# Side-chain swaps in a minibinder for GspG

A tryptophan in a loop is the most distinctive residue of this binding site. The target is a Planctomycetia protein containing a type II secretion system GspG C-terminal domain, and the design is a 73-residue helical minibinder. Structures and binding outcomes here come from computation, and none has been checked by experiment.

Target sequence: MLLLLAVSPGCNKYDYVLAQTNNLRAISLACQLYHSSYGTYPEELIEPELAPFLGGDFTLLVDEWGNSVNYQVTEKGFVLSSPGPDGESGTDDDIHMTHPEPDQ

Starting binder: QEERKEQAKAVRKIKEYLADLANILPAQGKKPTEEEKEKYKKEFEEFIKKFEDKLNEKVLRIVDVSFDYILNQ

Co-folded model of the target and the binder:
Amino acid sequence: MLLLLAVSPGCNKYDYVLAQTNNLRAISLACQLYHSSYGTYPEELIEPELAPFLGGDFTLLVDEWGNSVNYQVTEKGFVLSSPGPDGESGTDDDIHMTHPEPDQ
Amino acid sequence: QEERKEQAKAVRKIKEYLADLANILPAQGKKPTEEEKEKYKKEFEEFIKKFEDKLNEKVLRIVDVSFDYILNQ
Repeated sequence: MLLLLAVSPGCNKYDYVLAQTNNLRAISLACQLYHSSYGTYPEELIEPELAPFLGGDFTLLVDEWGNSVNYQVTEKGFVLSSPGPDGESGTDDDIHMTHPEPDQ
Repeated sequence: QEERKEQAKAVRKIKEYLADLANILPAQGKKPTEEEKEKYKKEFEEFIKKFEDKLNEKVLRIVDVSFDYILNQ
């Protein structure tokens, strides 16, 4: 399992937002590897077949604040989101990750 | 807010438990027997009872899936 410490340079404060962003990147990579192996994206993140790509650690699916990570398959890929500190989806503190990244 | 702090704290303790189990089982060099699986399952259920009221259903499901994966690998 790849565990990245979210410590800002020159400071020992734990950056929960950075840590959770890195967690979502790990989940995103796992879903992309799943797609490379199976030809589809997982329907839900708790599928046993995703486990090898998560390094066997399904607890990545609980965010740094103890909420479950949200996942939605789209036509082109998927969307991951973390509700963040307030525990509510669709608020300003949500962290989102879309694959593939939308055009700018 | 106090409930969310308690959930996060509970999840961290559960993650520690599962990480320890994930290290212990492969180190034994063999898969657990069905009898051993039942023993680990009872121990896990007893452990989780301490936190069930602090976790929502989706988180509990993730925790259960994590445990089942570790136990059956």

The binder meets the target through helices 1 and 3. Each variant carries one or two swaps in the binder and is compared with the reference, the best design so far, beginning with the starting sequence.

## 1. V59Y

Problem: Binder Val59, in helix 3, grazes target Val62, Gly66, Asn67 and Ser68. What happens to binding with V59Y?

Solution: It likely drops sharply, and no reliable pose emerges. The tyrosine ring is probably too large for the space against this target loop.

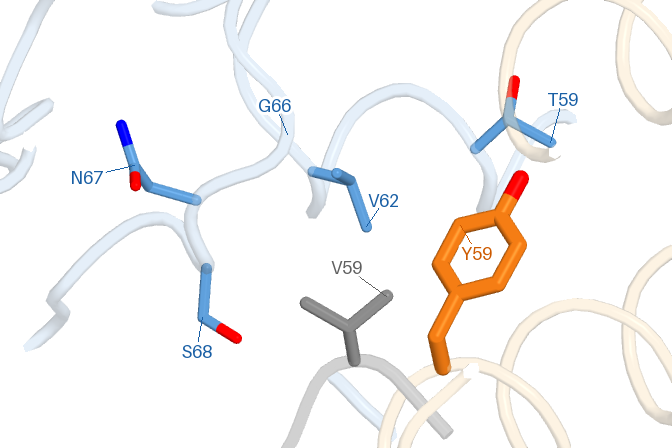
V59Y near target Val62, Gly66, Asn67 and Ser68, with the old side chain gray, the new one orange and target residues blue. Only one of the repeated predictions is pictured each time, with dashes for its possible hydrogen bonds; the text follows the consensus of the predictions, so the two can differ.

## 2. K15T and S66L

Problem: Binder Lys15, in helix 1, rests on target Thr59, while Ser66, in helix 3, skims target Phe58 and Thr59. Do K15T and S66L make a weaker binder?

Solution: Yes, much weaker by prediction, with no dependable placement. Threonine may lack lysine's reach, or leucine may crowd the surface, but the pair cannot be separated.

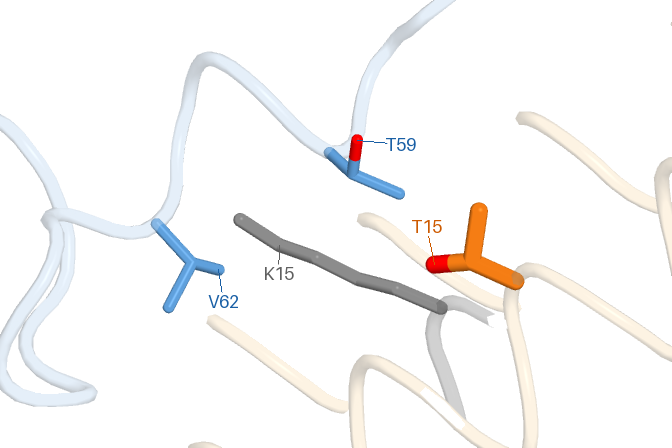
K15T beside target Thr59 and Val62.

## 3. R4K and K15L

Problem: In helix 1, binder Arg4 lies against target Asp86 and hydrogen-bonds to the backbone there and at Pro85. Binder Lys15 contacts target Thr59. Is the R4K, K15L variant worse than the reference?

Solution: Yes, it is predicted to be worse. Lys4 keeps the Asp86 contacts but loses the Pro85 bond, perhaps because one amine cannot span what a guanidinium can. Leu15 still touches Thr59, and binder Ser66 settles onto target Phe58. Either swap could be responsible.

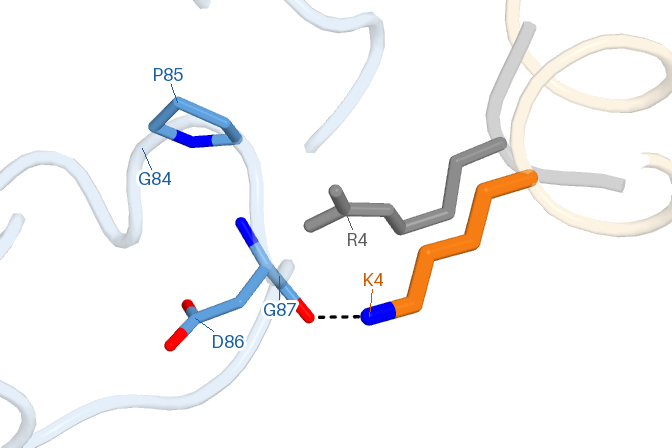
R4K beside target Pro85 and Asp86.

## 4. L18P

Problem: Binder Leu18, in helix 1, only brushes target Thr59. How does binding respond to L18P?

Solution: It likely goes down. Pro18 still brushes Thr59, but contacts shift along the helix. Binder Arg4 loses its bond to the target Asp86 backbone, Gln7 trades the backbone of target Gly66 for that of Trp65, and Val11 moves from target Val62 to Glu64. Proline lacks a backbone NH and probably distorts the helix.

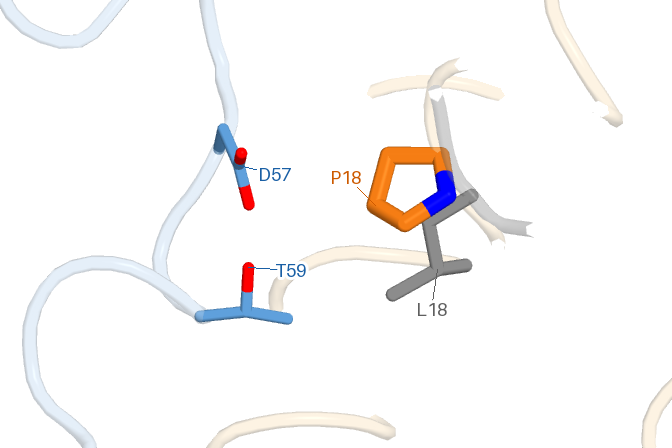
L18P near target Asp57 and Thr59, with the old binder overlaid on the new pose.

## 5. A8S and K15Y

Problem: In helix 1, binder Ala8 sits on target Trp65 and Lys15 on target Thr59. Might A8S with K15Y weaken binding?

Solution: Yes, the predicted loss is large, and the binder finds no convincing pose. A hydroxyl may suit the tryptophan less than a methyl does, or the rigid tyrosine may not fit where lysine bends.

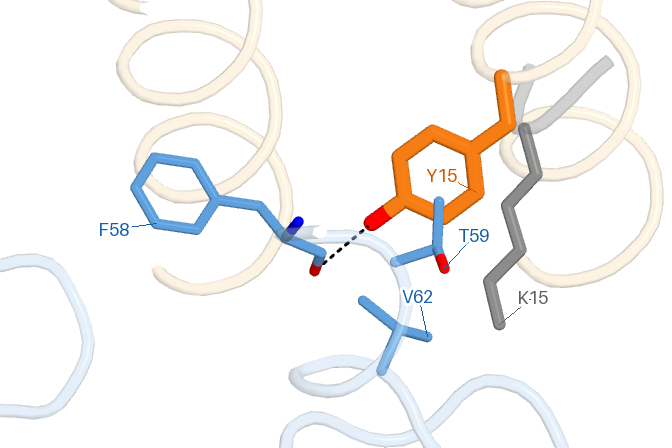
K15Y near target Phe58, Thr59 and Val62.

## 6. K58S and V65G

Problem: In helix 3, binder Lys58 lightly touches target Ser68 and Asn70, and Val65 packs against target Ile46 and Phe58. Does the K58S, V65G variant bind worse than the reference?

Solution: Yes, in the prediction. Ser58 gains a hydrogen bond to target Ser68, but Gly65 leaves Ile46 and hardly reaches Phe58. Binder Ile62 and Ser66 close in on Phe58 as Tyr69 loses it. Glycine, which removes hydrophobic surface and loosens helices, is the likelier cause, though it is not tested alone.

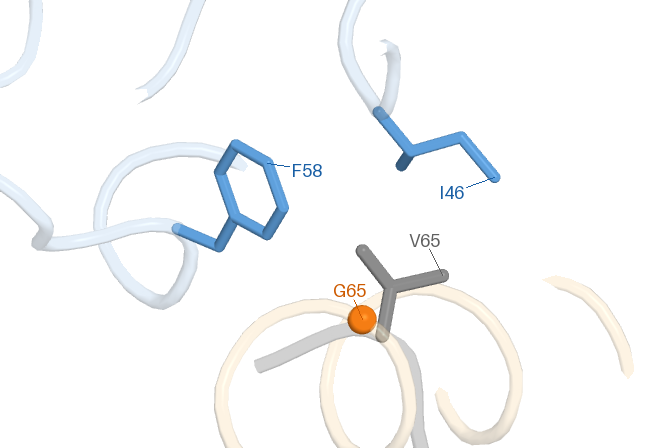
V65G beside target Ile46 and Phe58.

## 7. S66F

Problem: Binder Ser66 makes glancing contact with target Phe58 and Thr59. What does S66F do to binding?

Solution: Binding likely falls. The ring lies across target Gly56, Asp57 and Phe58, and binder Ile62 also reaches Phe58. These added contacts do not explain the decline, though the ring may be awkward to accommodate.

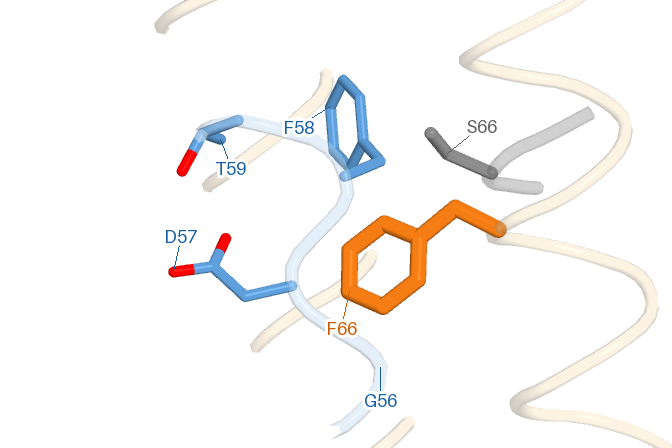
S66F with target Gly56, Asp57, Phe58 and Thr59.

## 8. Q7E and Y69F

Problem: Binder Gln7, in helix 1, lies on target Gly66 and hydrogen-bonds to its backbone and to Asn67. Binder Tyr69, in helix 3, covers target Ala51, Gly56 and Phe58. Do Q7E and Y69F make a weaker binder?

Solution: Yes, a weaker one is predicted. Phe69 keeps the tyrosine's partners, whereas Glu7 holds no lasting contact, and binder Ile62 leaves target Ser68. Suspicion falls on glutamate, which cannot donate hydrogen bonds and brings negative charge toward an acidic loop.

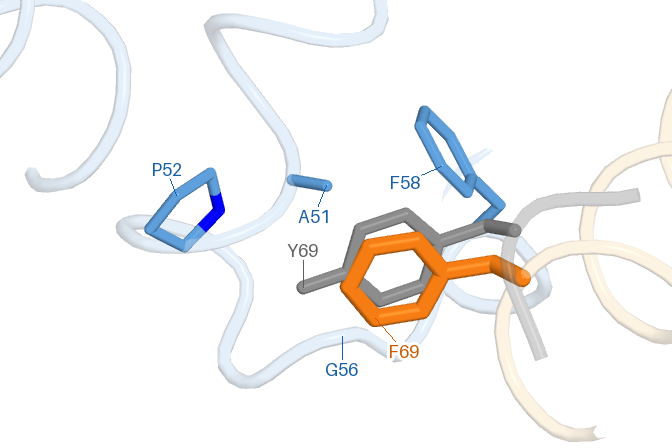
Y69F against target Ala51, Gly56 and Phe58.

## 9. S66V

Problem: Binder Ser66 sits at the edge of target Phe58 and Thr59. Is the S66V variant worse than the reference?

Solution: Yes, it is predicted to be far worse, with no trustworthy pose. Since the larger phenylalanine costs less, size alone is not the explanation. Branching close to the backbone may fit poorly here.

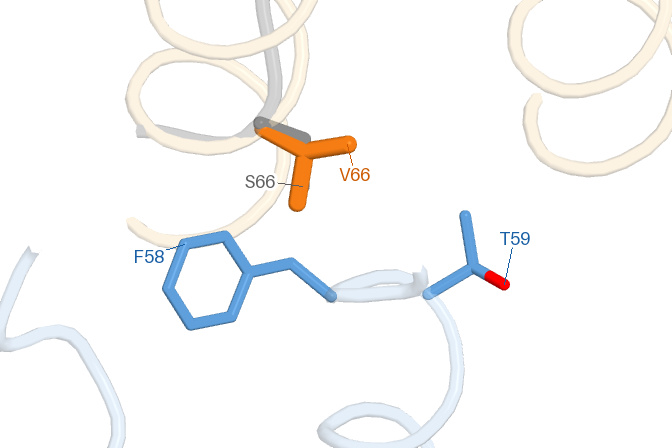
S66V near target Phe58 and Thr59.

## 10. R61E

Problem: Binder Arg61, in helix 3, leans on target Ile46. What happens to binding in the R61E variant?

Solution: It likely goes up, and this variant becomes the reference. Glu61 still leans on Ile46, while binder Gln7 gains a hydrogen bond to the target Trp65 backbone and Val59 packs against target Val62. No new charge pair accounts for the gain, so the shorter side chain may simply let the helices seat better.

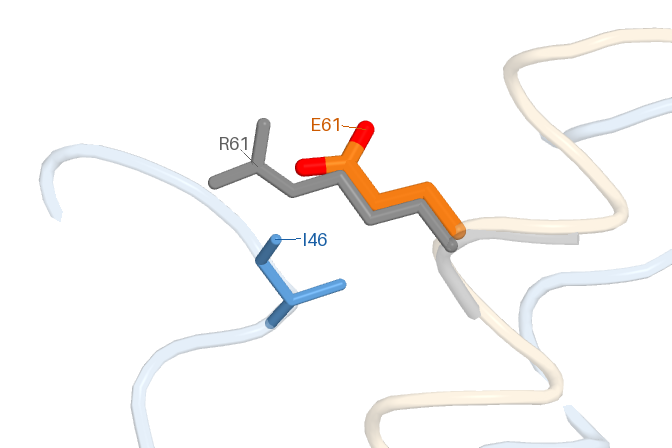
R61E beside target Ile46.

## 11. E61W

Problem: Binder Glu61 now supplies the contact with target Ile46. Would E61W weaken binding?

Solution: Yes, predicted binding is much weaker. Trp61 still meets Ile46 and binder Arg4 gains a bond to target Asn67, but binder Gln7 loses its bonds to Asn67 and the Trp65 backbone. The bulky ring may tilt the binder away from that loop.

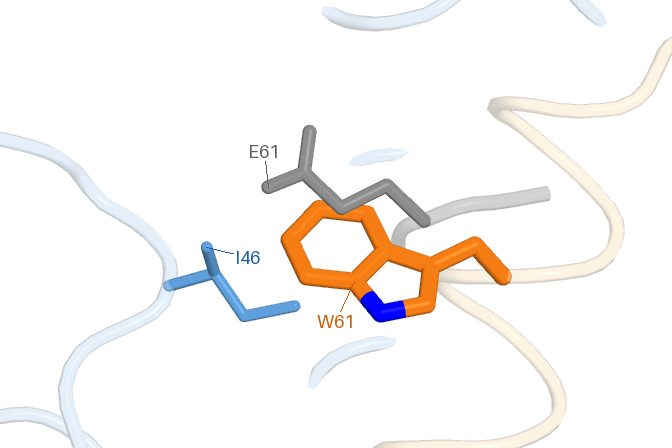
E61W beside target Ile46.

## 12. K58Q and V59A

Problem: In the reference, binder Lys58 rests on target Ser68, and Val59 on target Val62, Asn67 and Ser68. Is the K58Q, V59A variant a worse binder?

Solution: Yes, it is expected to be worse. Gln58 hydrogen-bonds to Ser68, but Ala59 retains only Val62. Binder Gln7 loses its packing on target Gly66 and its bonds to the Trp65 and Gly66 backbone. Alanine may underfill a space that tyrosine overfills, although K58Q could contribute.

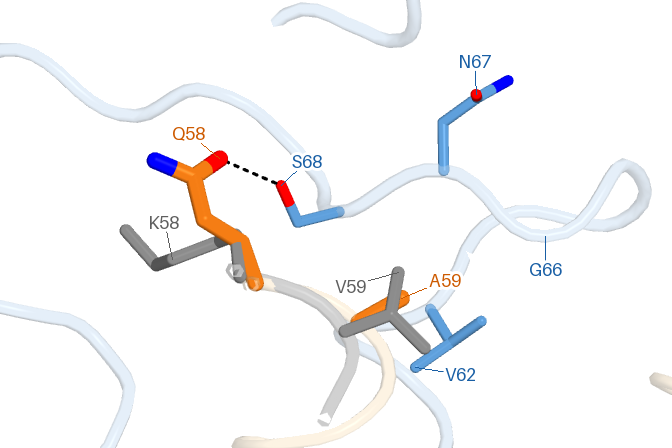
V59A and K58Q with target Val62, Gly66, Asn67 and Ser68.

## 13. S66R

Problem: Binder Ser66 only grazes target Phe58 and Thr59. How does binding change with S66R?

Solution: It likely goes down. Arg66 forms a salt bridge with target Asp57, bonds to the Gly56 backbone and packs on both residues and Thr59, but binder Tyr69 loses target Phe58. An exposed salt bridge may not repay that loss, and every replacement so far suggests that serine fits best.

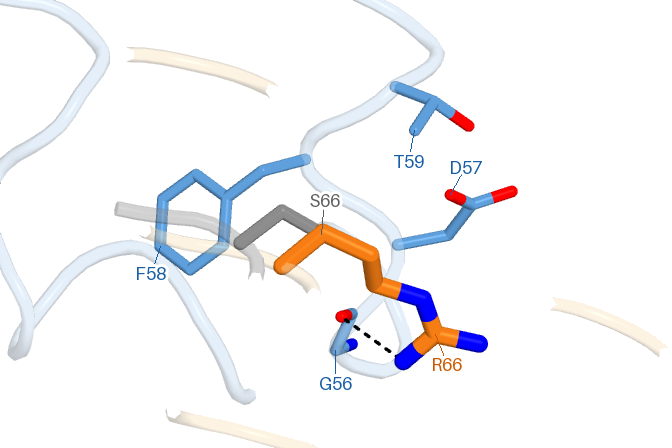
S66R with target Gly56, Asp57, Phe58 and Thr59.

## 14. N56V

Problem: Binder Asn56, in the loop before helix 3, just touches target Asn67. Does N56V make a weaker binder?

Solution: Yes, far weaker by prediction. Val56 has no stable target contact, binder Gln7 loses its bonds to target Trp65 and Asn67, and binder Val11 leaves target Gly66. Binder Ile62 and Ser66 gain contacts with target Ile46 and Phe58, respectively. Asparagine often caps the start of a helix, which valine cannot do, so the binder's own shape may suffer.

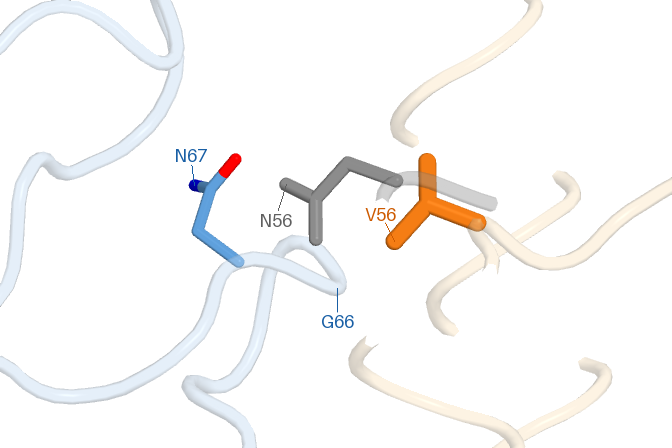
N56V near target Gly66 and Asn67.

## 15. R4Q and Q7R

Problem: In the reference, binder Arg4 packs against target Asp86. Binder Gln7 lies on target Gly66 and bonds to Asn67 and the Trp65 and Gly66 backbone. Is the R4Q, Q7R variant worse?

Solution: No, it is predicted to be about equivalent, and the reference stays. Gln4 keeps Asp86 and bonds to the Pro85 and Asp86 backbone. Arg7 keeps the Gly66 packing and Asn67 bond but drops the backbone bonds. Gain and loss may cancel.

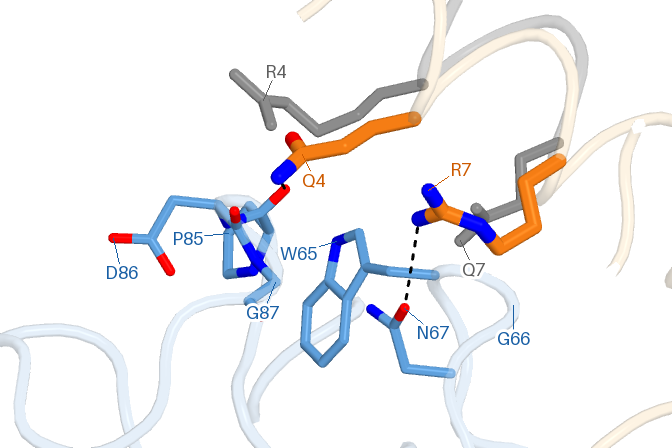
Q7R and R4Q with target Trp65, Gly66, Asn67, Pro85 and Asp86.

## 16. R12K and V63F

Problem: Binder Arg12, in helix 1, brushes target Tyr16, and binder Val63, in helix 3, has no lasting target contact. What happens to binding with R12K and V63F?

Solution: It likely goes up, and both swaps enter the reference. Lys12 makes no steady contact, while Phe63 reaches target Thr59 and Val62. The ring plausibly covers nonpolar surface beyond valine's reach, but neither swap is tested alone.

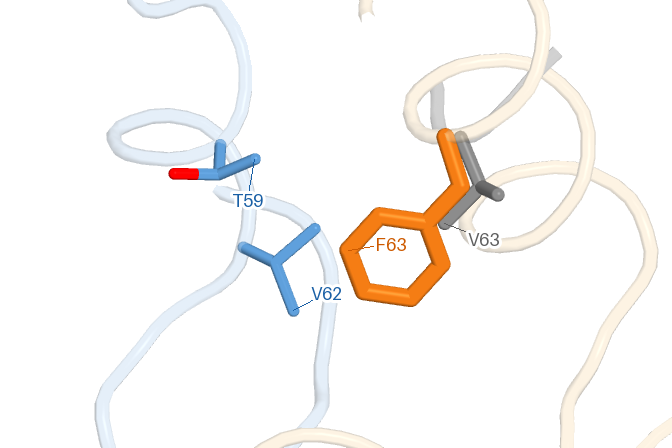
V63F beside target Thr59 and Val62.

## 17. V11A

Problem: Binder Val11, in helix 1, presses against target Val62 and Gly66. Does V11A weaken binding?

Solution: No, predicted binding is stronger, and the swap is kept. Ala11 only skims those residues, and binder Lys15 loses a bond to the target Thr59 backbone. The contacts do not explain the gain. Alanine favors helices and may also leave more room near the new Phe63.

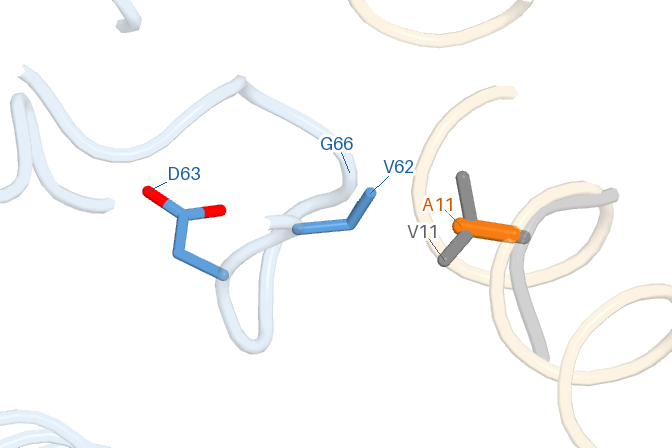
V11A near target Val62, Asp63 and Gly66.

## What this target wants from a binder

The best design carries V11A, R12K, R61E and V63F. It is predicted to bind far better than the start, with a confidently modelled interface.

Final binder: QEERKEQAKAAKKIKEYLADLANILPAQGKKPTEEEKEKYKKEFEEFIKKFEDKLNEKVLEIFDVSFDYILNQ

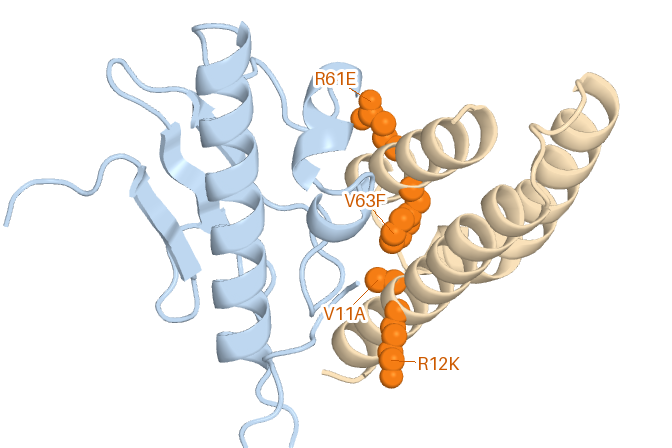
The final complex, with the target pale blue, the binder pale orange and side chains that differ from the start as orange spheres.

The predictions favor a nonpolar face on binder helix 3. Val65 and Tyr69 share target Phe58, with Val65 also on Ile46 and Tyr69 on Ala51 and Gly56. Binder Val59, Ile62 and Phe63 gather around target Val62. At the edge, binder Lys58 rests on target Ser68, and glutamate does better than arginine or tryptophan against target Ile46.

On helix 1, they favor hydrogen-bond donors at positions 4 and 7, facing target Pro85 and Asp86 and the Trp65 to Asn67 loop. Small alanines sit at 8 and 11, while Lys15 reaches target Thr59 and Val62, and Leu18 meets Thr59.

They disfavor bulky rings at binder positions 59 and 61, proline at 18, valine in place of Asn56 and larger residues in place of Ser66. On evidence from paired swaps only, glutamate at 7, glycine at 65 and replacing Lys15 also look unfavorable. An added contact is no guarantee of better predicted binding, especially when existing ones are disturbed.